Engineer: The target is a DUF4259 domain-containing protein from a Flavobacteriales bacterium, and the site spans its N-terminal loop and nearby helices.

Target sequence: MSAWGISNFENDTALDWVAYLIEEKQGINFKKFINTFVSEFTPDETSLIECSKFLTVAETVAGLAGNPADDFPEELSDWVETKYIKIEQVTLDKAIEGVKLVMVDSEAKEMYLDSGYFKSWEKAQKDLIKRLSE

Starting 77-residue minibinder: SARAQLRELKRAFARLRDRVRRRGESERALARAFLPILRDFLRRNAPFRPYADEVIRALEESGDAFPVMMRLRDAAQ

A model of the two together, with the target as the first chain:
Amino acid sequence: MSAWGISNFENDTALDWVAYLIEEKQGINFKKFINTFVSEFTPDETSLIECSKFLTVAETVAGLAGNPADDFPEELSDWVETKYIKIEQVTLDKAIEGVKLVMVDSEAKEMYLDSGYFKSWEKAQKDLIKRLSE
Amino acid sequence: SARAQLRELKRAFARLRDRVRRRGESERALARAFLPILRDFLRRNAPFRPYADEVIRALEESGDAFPVMMRLRDAAQ
Repeated sequence: MSAWGISNFENDTALDWVAYLIEEKQGINFKKFINTFVSEFTPDETSLIECSKFLTVAETVAGLAGNPADDFPEELSDWVETKYIKIEQVTLDKAIEGVKLVMVDSEAKEMYLDSGYFKSWEKAQKDLIKRLSE
Repeated sequence: SARAQLRELKRAFARLRDRVRRRGESERALARAFLPILRDFLRRNAPFRPYADEVIRALEESGDAFPVMMRLRDAAQ
């Protein structure tokens, strides 16, 4: 996975998933995706790609709930504006749980520790949690 | 603002990255294609100009936009 920043949208996995979402005609079940990630997450076996995809999904859910990141991709904003997707509180709560799992111990955390920019990445995740809580 | 200028550079990089990957070209090809965009950005945007030699060297040596973007982010603060 290539990254060019610490934002959850500044990597190959994030932008590939956004392209997939926009092209998917059947839609994505966000509640099911998030529940599955949280239930199956293990620090040692959940891959960097899986963590990054989840963080992108959580960012998308925050955007659907009206609280997008400052760097929310334009194509994702356009996609969100065409949808009447209501995000349930239980889904928001589960997304927060998943972000916390990734922040505590994960391949994503290890990558950003190794980069020397862990504190910036951690702050980005705390901001995401805040936006999911509003 | 400096942050808005950097955001535009990151958008330009993301568009270039997508084009290069669709053509099946290498990460080295991406770095080569990004270099003139980065040079033009540094020339046009005064807040980043003091960092020009450092970030150009970083891109040339590593072939990786991450250290470049993080250095420019620090400069924009």

Analyst: The structures are models, and every effect on binding is an estimate untested by experiment. Binder helices 1 and 4 meet around target Trp4, with helix 1 also forming salt bridges to target Glu10, Asp12 and Asp16.

Engineer: The first trial gives the binder tyrosine in place of Arg11, methionine in place of Ala14 and leucine in place of Met70. Arg11 grazes target Glu74, Ala14 grazes target Trp4 and Leu15, and Met70 rests on target Gly5, Ile6 and Tyr117. Is predicted binding worse?

Analyst: Yes, far worse. No reliable pose emerges, and the mutations' effects cannot be separated.

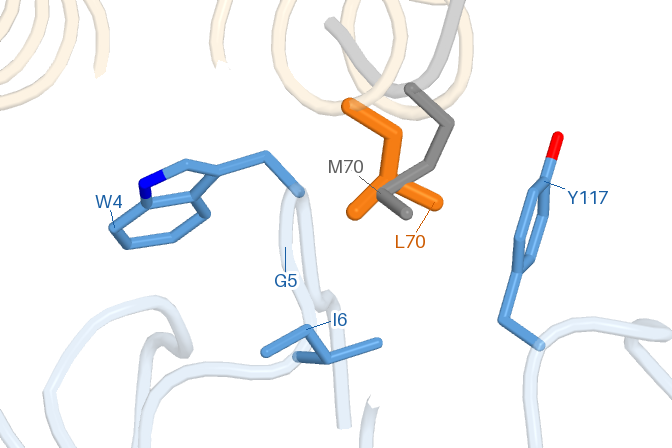
Leucine (orange) in place of Met70 (gray), with target Trp4, Gly5, Ile6 and Tyr117 (blue). The close-ups each come from a single predicted structure, whose polar contacts are dashed; a bond that most other predictions lack is treated as absent in the text.

Engineer: Would you expect tyrosine in place of Ala52, which sits in helix 3 without lasting target contact, to help?

Analyst: No, it should hinder engagement. Tyrosine finds no steady partner either, and binder Glu27 loses its hydrogen bond to target Ser2, an indirect effect the contacts don't explain.

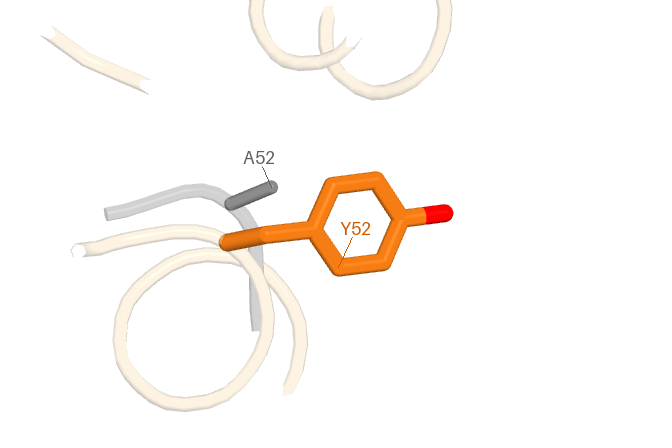
Tyrosine in place of Ala52, with no target residue nearby.

Engineer: Say we put glycine in place of Ala65, which brushes target Trp4 from helix 4, and tryptophan in place of Met70, against the target loop. Gain, loss or no real change?

Analyst: A large predicted loss, with no convincing pose. Glycine may loosen the helix, or tryptophan may crowd the loop.

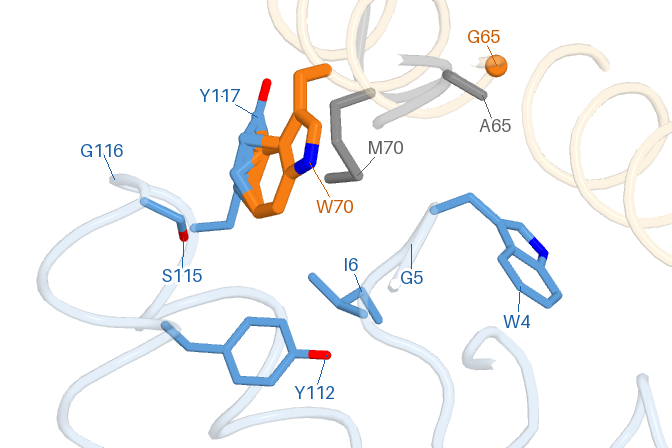
Tryptophan in place of Met70 and glycine in place of Ala65, with target Trp4, Ile6 and Tyr117.

Engineer: At those same contacts, is binding worse with glycine in place of Ala65 and phenylalanine in place of Met70?

Analyst: Yes, far worse in the prediction. The binder's placement remains uncertain with the smaller ring, and either mutation could be responsible.

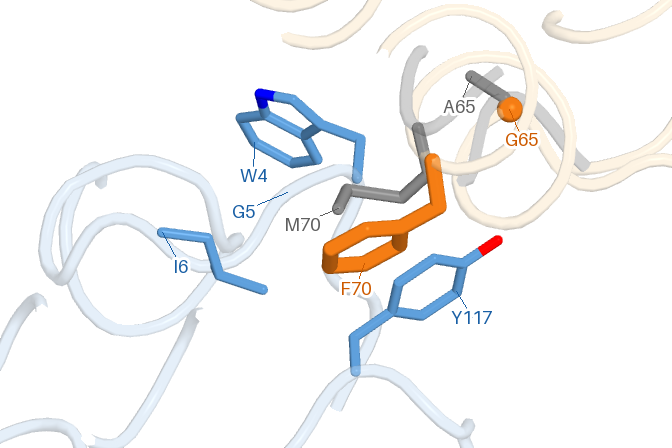
Phenylalanine in place of Met70 and glycine in place of Ala65, with target Trp4, Ile6 and Tyr117.

Engineer: Would tyrosine in place of Ala14, at the edge of target Trp4 and Leu15, help?

Analyst: No, it should hinder engagement severely. There is no dependable pose, perhaps because the ring is too bulky here.

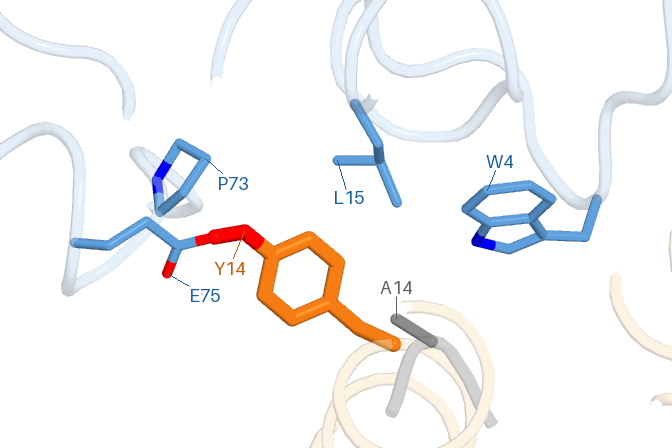
Tyrosine in place of Ala14, with target Trp4 and Leu15.

Engineer: Take lysine in place of Arg21, which pairs with target Asp12 and Asp16, and proline in place of Ala65, beside target Trp4. Gain, loss or neither?

Analyst: A predicted gain, making this the baseline. Lys21 keeps only the Asp16 bridge, while Pro65 packs against Trp4. Binder Arg17 reaches target Leu15, though binder Asp18 nears the similarly charged target Glu75. Added packing may explain the gain, but neither mutation is isolated.

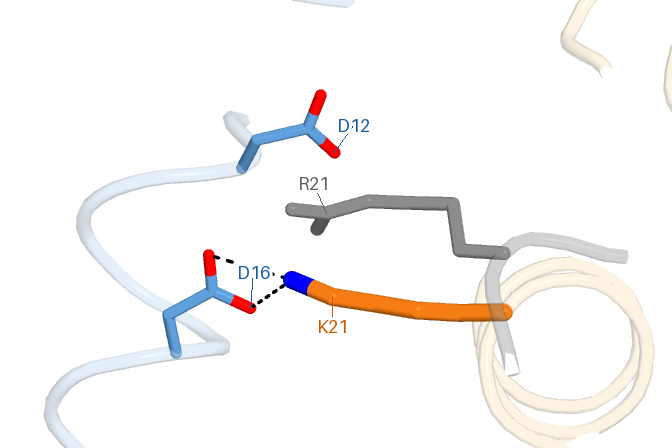
Lysine in place of Arg21, with target Asp12 and Asp16.

Engineer: Next come tyrosine in place of Val20, which lacks steady target contact, leucine in place of Pro65, on target Trp4, and tryptophan in place of Arg73, which hydrogen-bonds to target Ser120. Is binding worse?

Analyst: No, it is predicted to be better, and all three join the baseline. Trp73 lies against target Tyr117 and Ser120, Leu65 only skims target Ala3 and Trp4, and Tyr20 has no stable contact. Aromatic packing is a plausible cause, though untested alone.

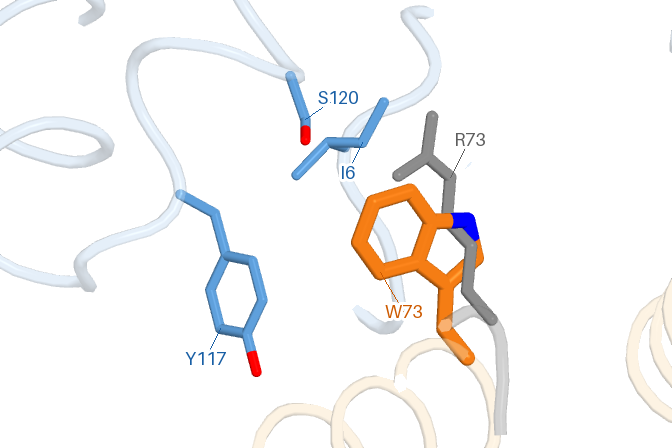
Tryptophan in place of Arg73, with target Ile6, Tyr117 and Ser120.

Engineer: Would you expect leucine in place of Met70 and phenylalanine in place of Asp74 to help? Both old residues touch target Tyr117, Asp74 with a hydrogen bond.

Analyst: No, engagement should suffer greatly, and no trustworthy pose appears. Phenylalanine cannot supply that bond, and branched leucine may fit less well than flexible methionine.

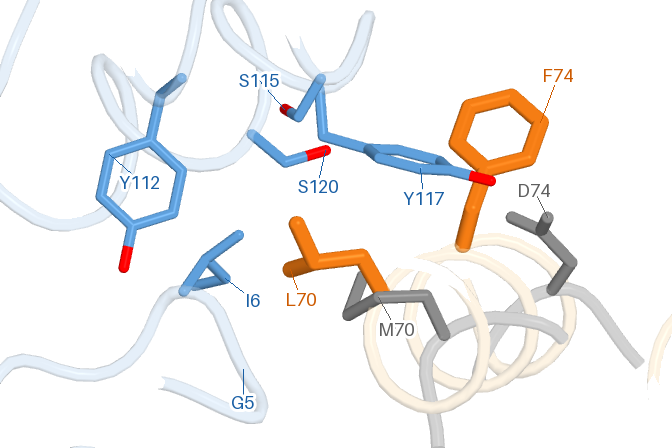
Leucine in place of Met70 and phenylalanine in place of Asp74, with target Gly5, Ile6 and Tyr117.

Engineer: Say we use glutamate in place of Arg11, which grazes target Asp70 and Glu74, arginine in place of Lys21, paired with target Asp16, and methionine in place of Trp73, on target Tyr117 and Ser120. Gain, loss or neither?

Analyst: A large computed loss. Glu11 has no steady partner, Arg21 bridges target Asp12 and Asp16, and Met73 retains only Tyr117. Reduced packing or an added negative charge near an acidic surface could be responsible.

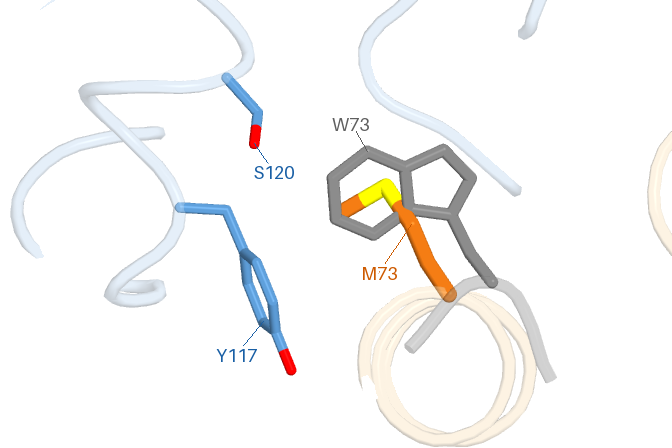
Methionine in place of Trp73, with target Tyr117 and Ser120.

Engineer: Binder Arg17 and Lys21 supply the bridges to the target aspartates, while Arg17 and Met69 both contact target Trp4. Is binding worse with isoleucine in place of Arg17, methionine in place of Lys21 and arginine in place of Met69?

Analyst: Yes, it is predicted to be far worse, with no settled pose. Removing those charges while putting another beside Trp4 probably mismatches both patches.

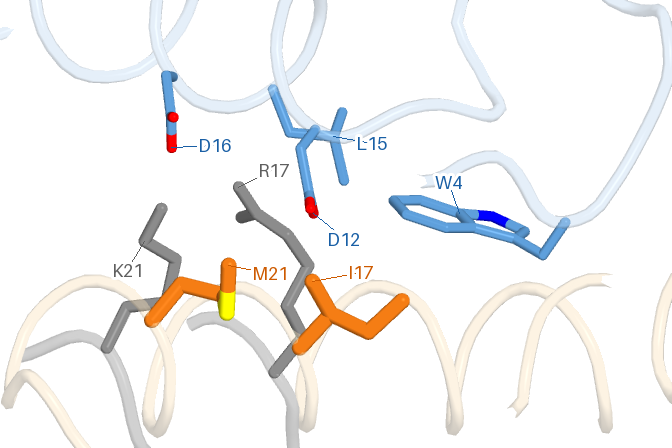
Isoleucine in place of Arg17 and methionine in place of Lys21, overlaid on the earlier pose with target Trp4, Asp12, Leu15 and Asp16.

Engineer: Would isoleucine in place of Met69, against target Trp4, help by itself?

Analyst: No, it should hinder engagement badly. Yet Ile69 still contacts Trp4, binder Leu65 joins it, and binder Met70 gains a backbone hydrogen bond to target Tyr117. These contacts don't explain the loss.

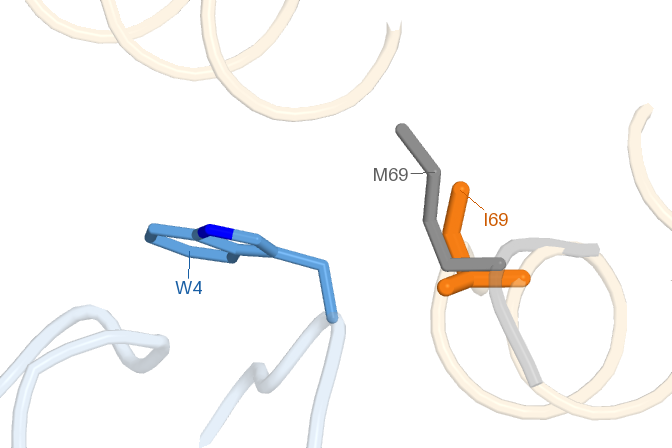
Isoleucine in place of Met69, with target Trp4.

Engineer: Say we put valine in place of Ala14, which now just brushes target Leu15. Gain, loss or no real change?

Analyst: A predicted gain, carried into the baseline. Val14 nestles against target Trp4 and Leu15, probably filling a small hydrophobic gap.

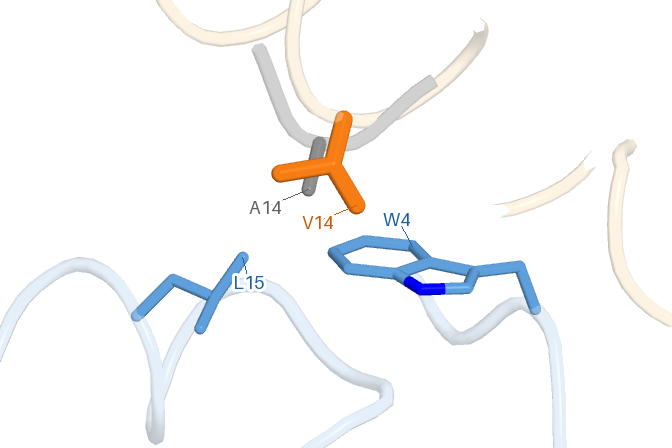
Valine in place of Ala14, with target Trp4 and Leu15.

Engineer: Is binding worse with phenylalanine in place of Met69 and arginine in place of both Met70 and Trp73? Together the old residues cover target Trp4, Gly5, Ile6, Tyr117 and Ser120.

Analyst: Yes, far worse as modeled. Phe69 keeps Trp4, both arginines touch Tyr117, and Arg70 hydrogen-bonds to target Ser115's backbone. But packing on Gly5, Ile6 and Ser120 goes, and binder Val14, Phe66 and Asp74 each lose an interaction, suggesting a broadly disturbed fit.

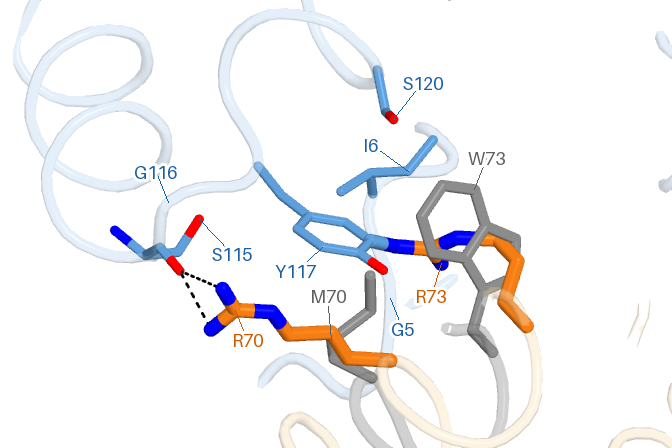
Arginine in place of Met70 and Trp73, with target Gly5, Ile6, Ser115 and Tyr117.

Engineer: Would you expect help from tyrosine in place of Val14, on target Trp4 and Leu15, and arginine in place of Lys21, paired with target Asp16?

Analyst: No, they should hinder engagement greatly. Tyr14 keeps both contacts and hydrogen-bonds to Trp4, and Arg21 adds a bridge to target Asp12. However, binder Lys10 loses its packing against target Glu10, so helix 1 may be displaced.

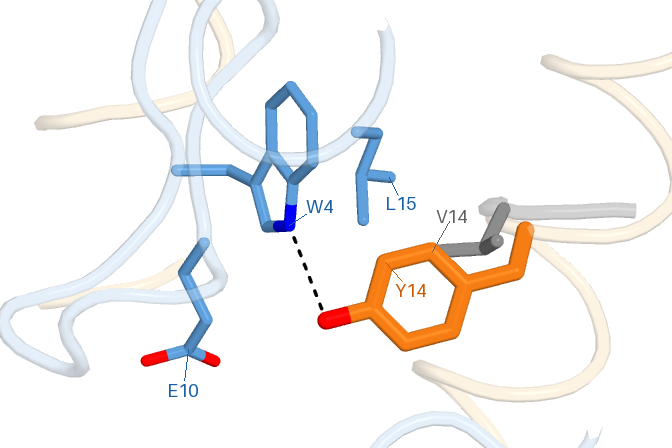
Tyrosine in place of Val14, with target Trp4, Glu10 and Leu15.

Engineer: In binder helix 2, Glu27 hydrogen-bonds to target Ser2 and lies near the negative target Asp12. With arginine in place of Glu27, gain, loss or neither?

Analyst: No real change is predicted, so the baseline stands. Arg27 forms a salt bridge to Asp12, which may merely offset the lost hydrogen bond.

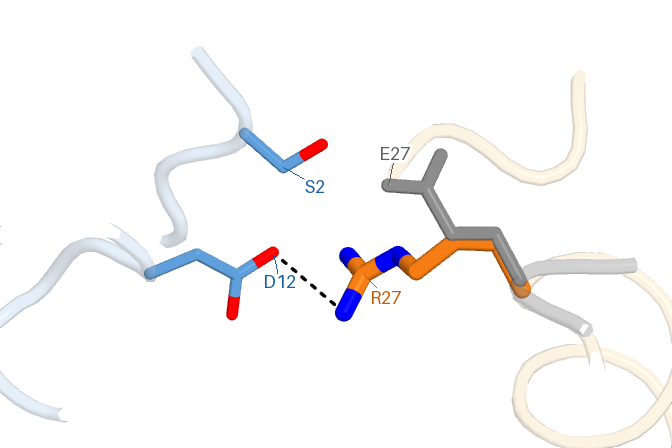
Arginine in place of Glu27, with target Ser2 and Asp12.

Engineer: Is binding worse with only tryptophan in place of Met70, on target Gly5, Ile6 and Tyr117?

Analyst: Yes, predicted binding is far worse. Trp70 keeps those partners, adding target Tyr112 and a backbone hydrogen bond to Tyr117. But binder Phe66 loses its backbone bond to target Ala3 and its contact with Gly5, and binder Glu27 releases target Ser2. The bulk probably disturbs the loop's seating.

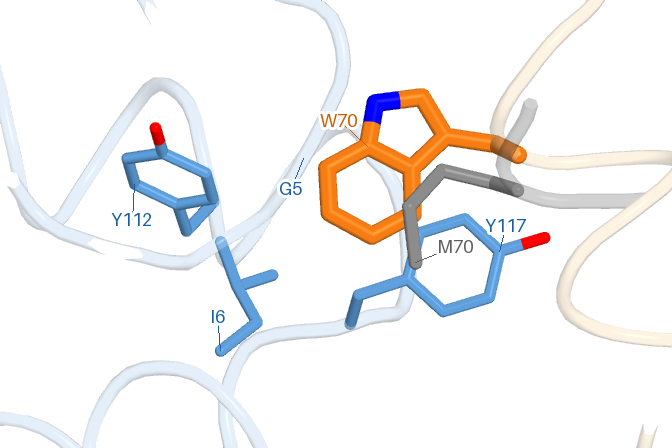
Tryptophan in place of Met70, with target Gly5, Ile6, Tyr112 and Tyr117.

Engineer: Would glutamate in place of Val14, lysine in place of Glu27 and valine in place of Phe66 help? Val14 meets target Trp4 and Leu15, Glu27 bonds to target Ser2, and Phe66 touches target Ala3, Trp4, Gly5, Tyr112, Ser115 and Tyr117.

Analyst: No, they should hinder engagement severely, and no credible pose remains. Losing the central ring and burying a charge are both plausible causes.

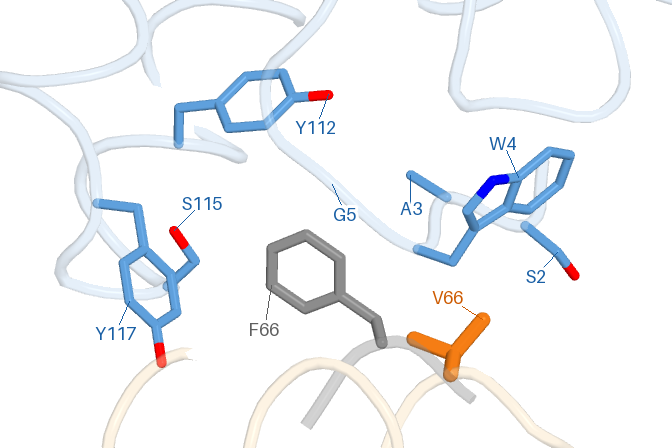
Valine in place of Phe66, with target Ala3, Trp4, Tyr112 and Tyr117.

Engineer: Say we put just tyrosine in place of Val14, against target Trp4 and Leu15. Gain, loss or no real change?

Analyst: A predicted loss. Tyr14 keeps both contacts and hydrogen-bonds to Trp4, but binder Lys10 again loses packing on target Glu10, suggesting crowding. The loss is milder than when Arg21 accompanies it, which favors Lys21 in this setting.

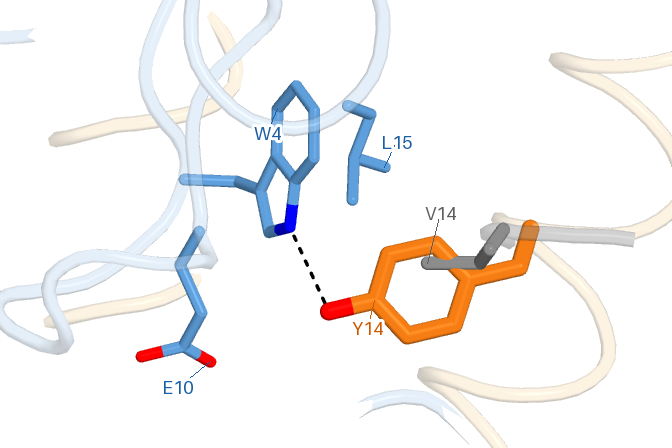
Tyrosine in place of Val14, with target Trp4, Glu10 and Leu15.

Engineer: Which design is best overall?

Analyst: The one carrying Val14, Tyr20, Lys21, Leu65 and Trp73. Its interface is confidently modeled, and its predicted binding is far better than the starting design's.

Its sequence: SARAQLRELKRAFVRLRDRYKRRGESERALARAFLPILRDFLRRNAPFRPYADEVIRALEESGDLFPVMMRLWDAAQ

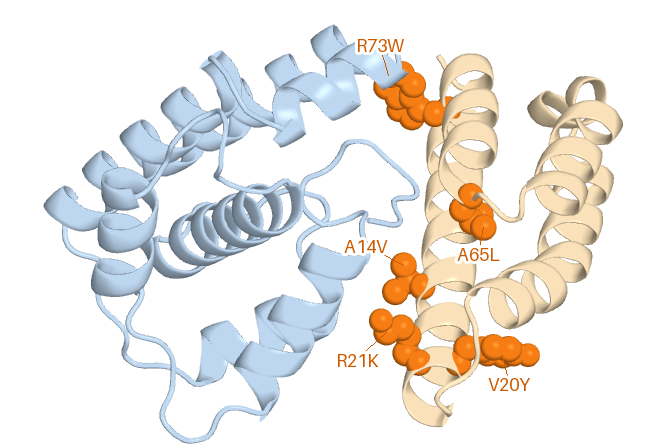
The final complex, with the target pale blue, the binder pale orange and changed side chains as orange spheres.

Engineer: What does this target want from a binder?

Analyst: The predictions favor a hydrophobic enclosure for target Trp4, built from binder Phe13, Val14, Phe66 and Met69, with position 14 larger than alanine but smaller than tyrosine. Around target Tyr117, they favor flexible Met70, aromatic Trp73 and hydrogen-bonding Asp74 on the binder, though the last two are never varied alone. Positive binder residues Lys10, Arg17 and Lys21 complement target Glu10, Asp12 and Asp16.

They argue against replacing either interface methionine, stripping helix 1 of those charges, or adding bulk that disturbs binder Phe66. Extra contacts at one position can come at the expense of the neighbors' fit.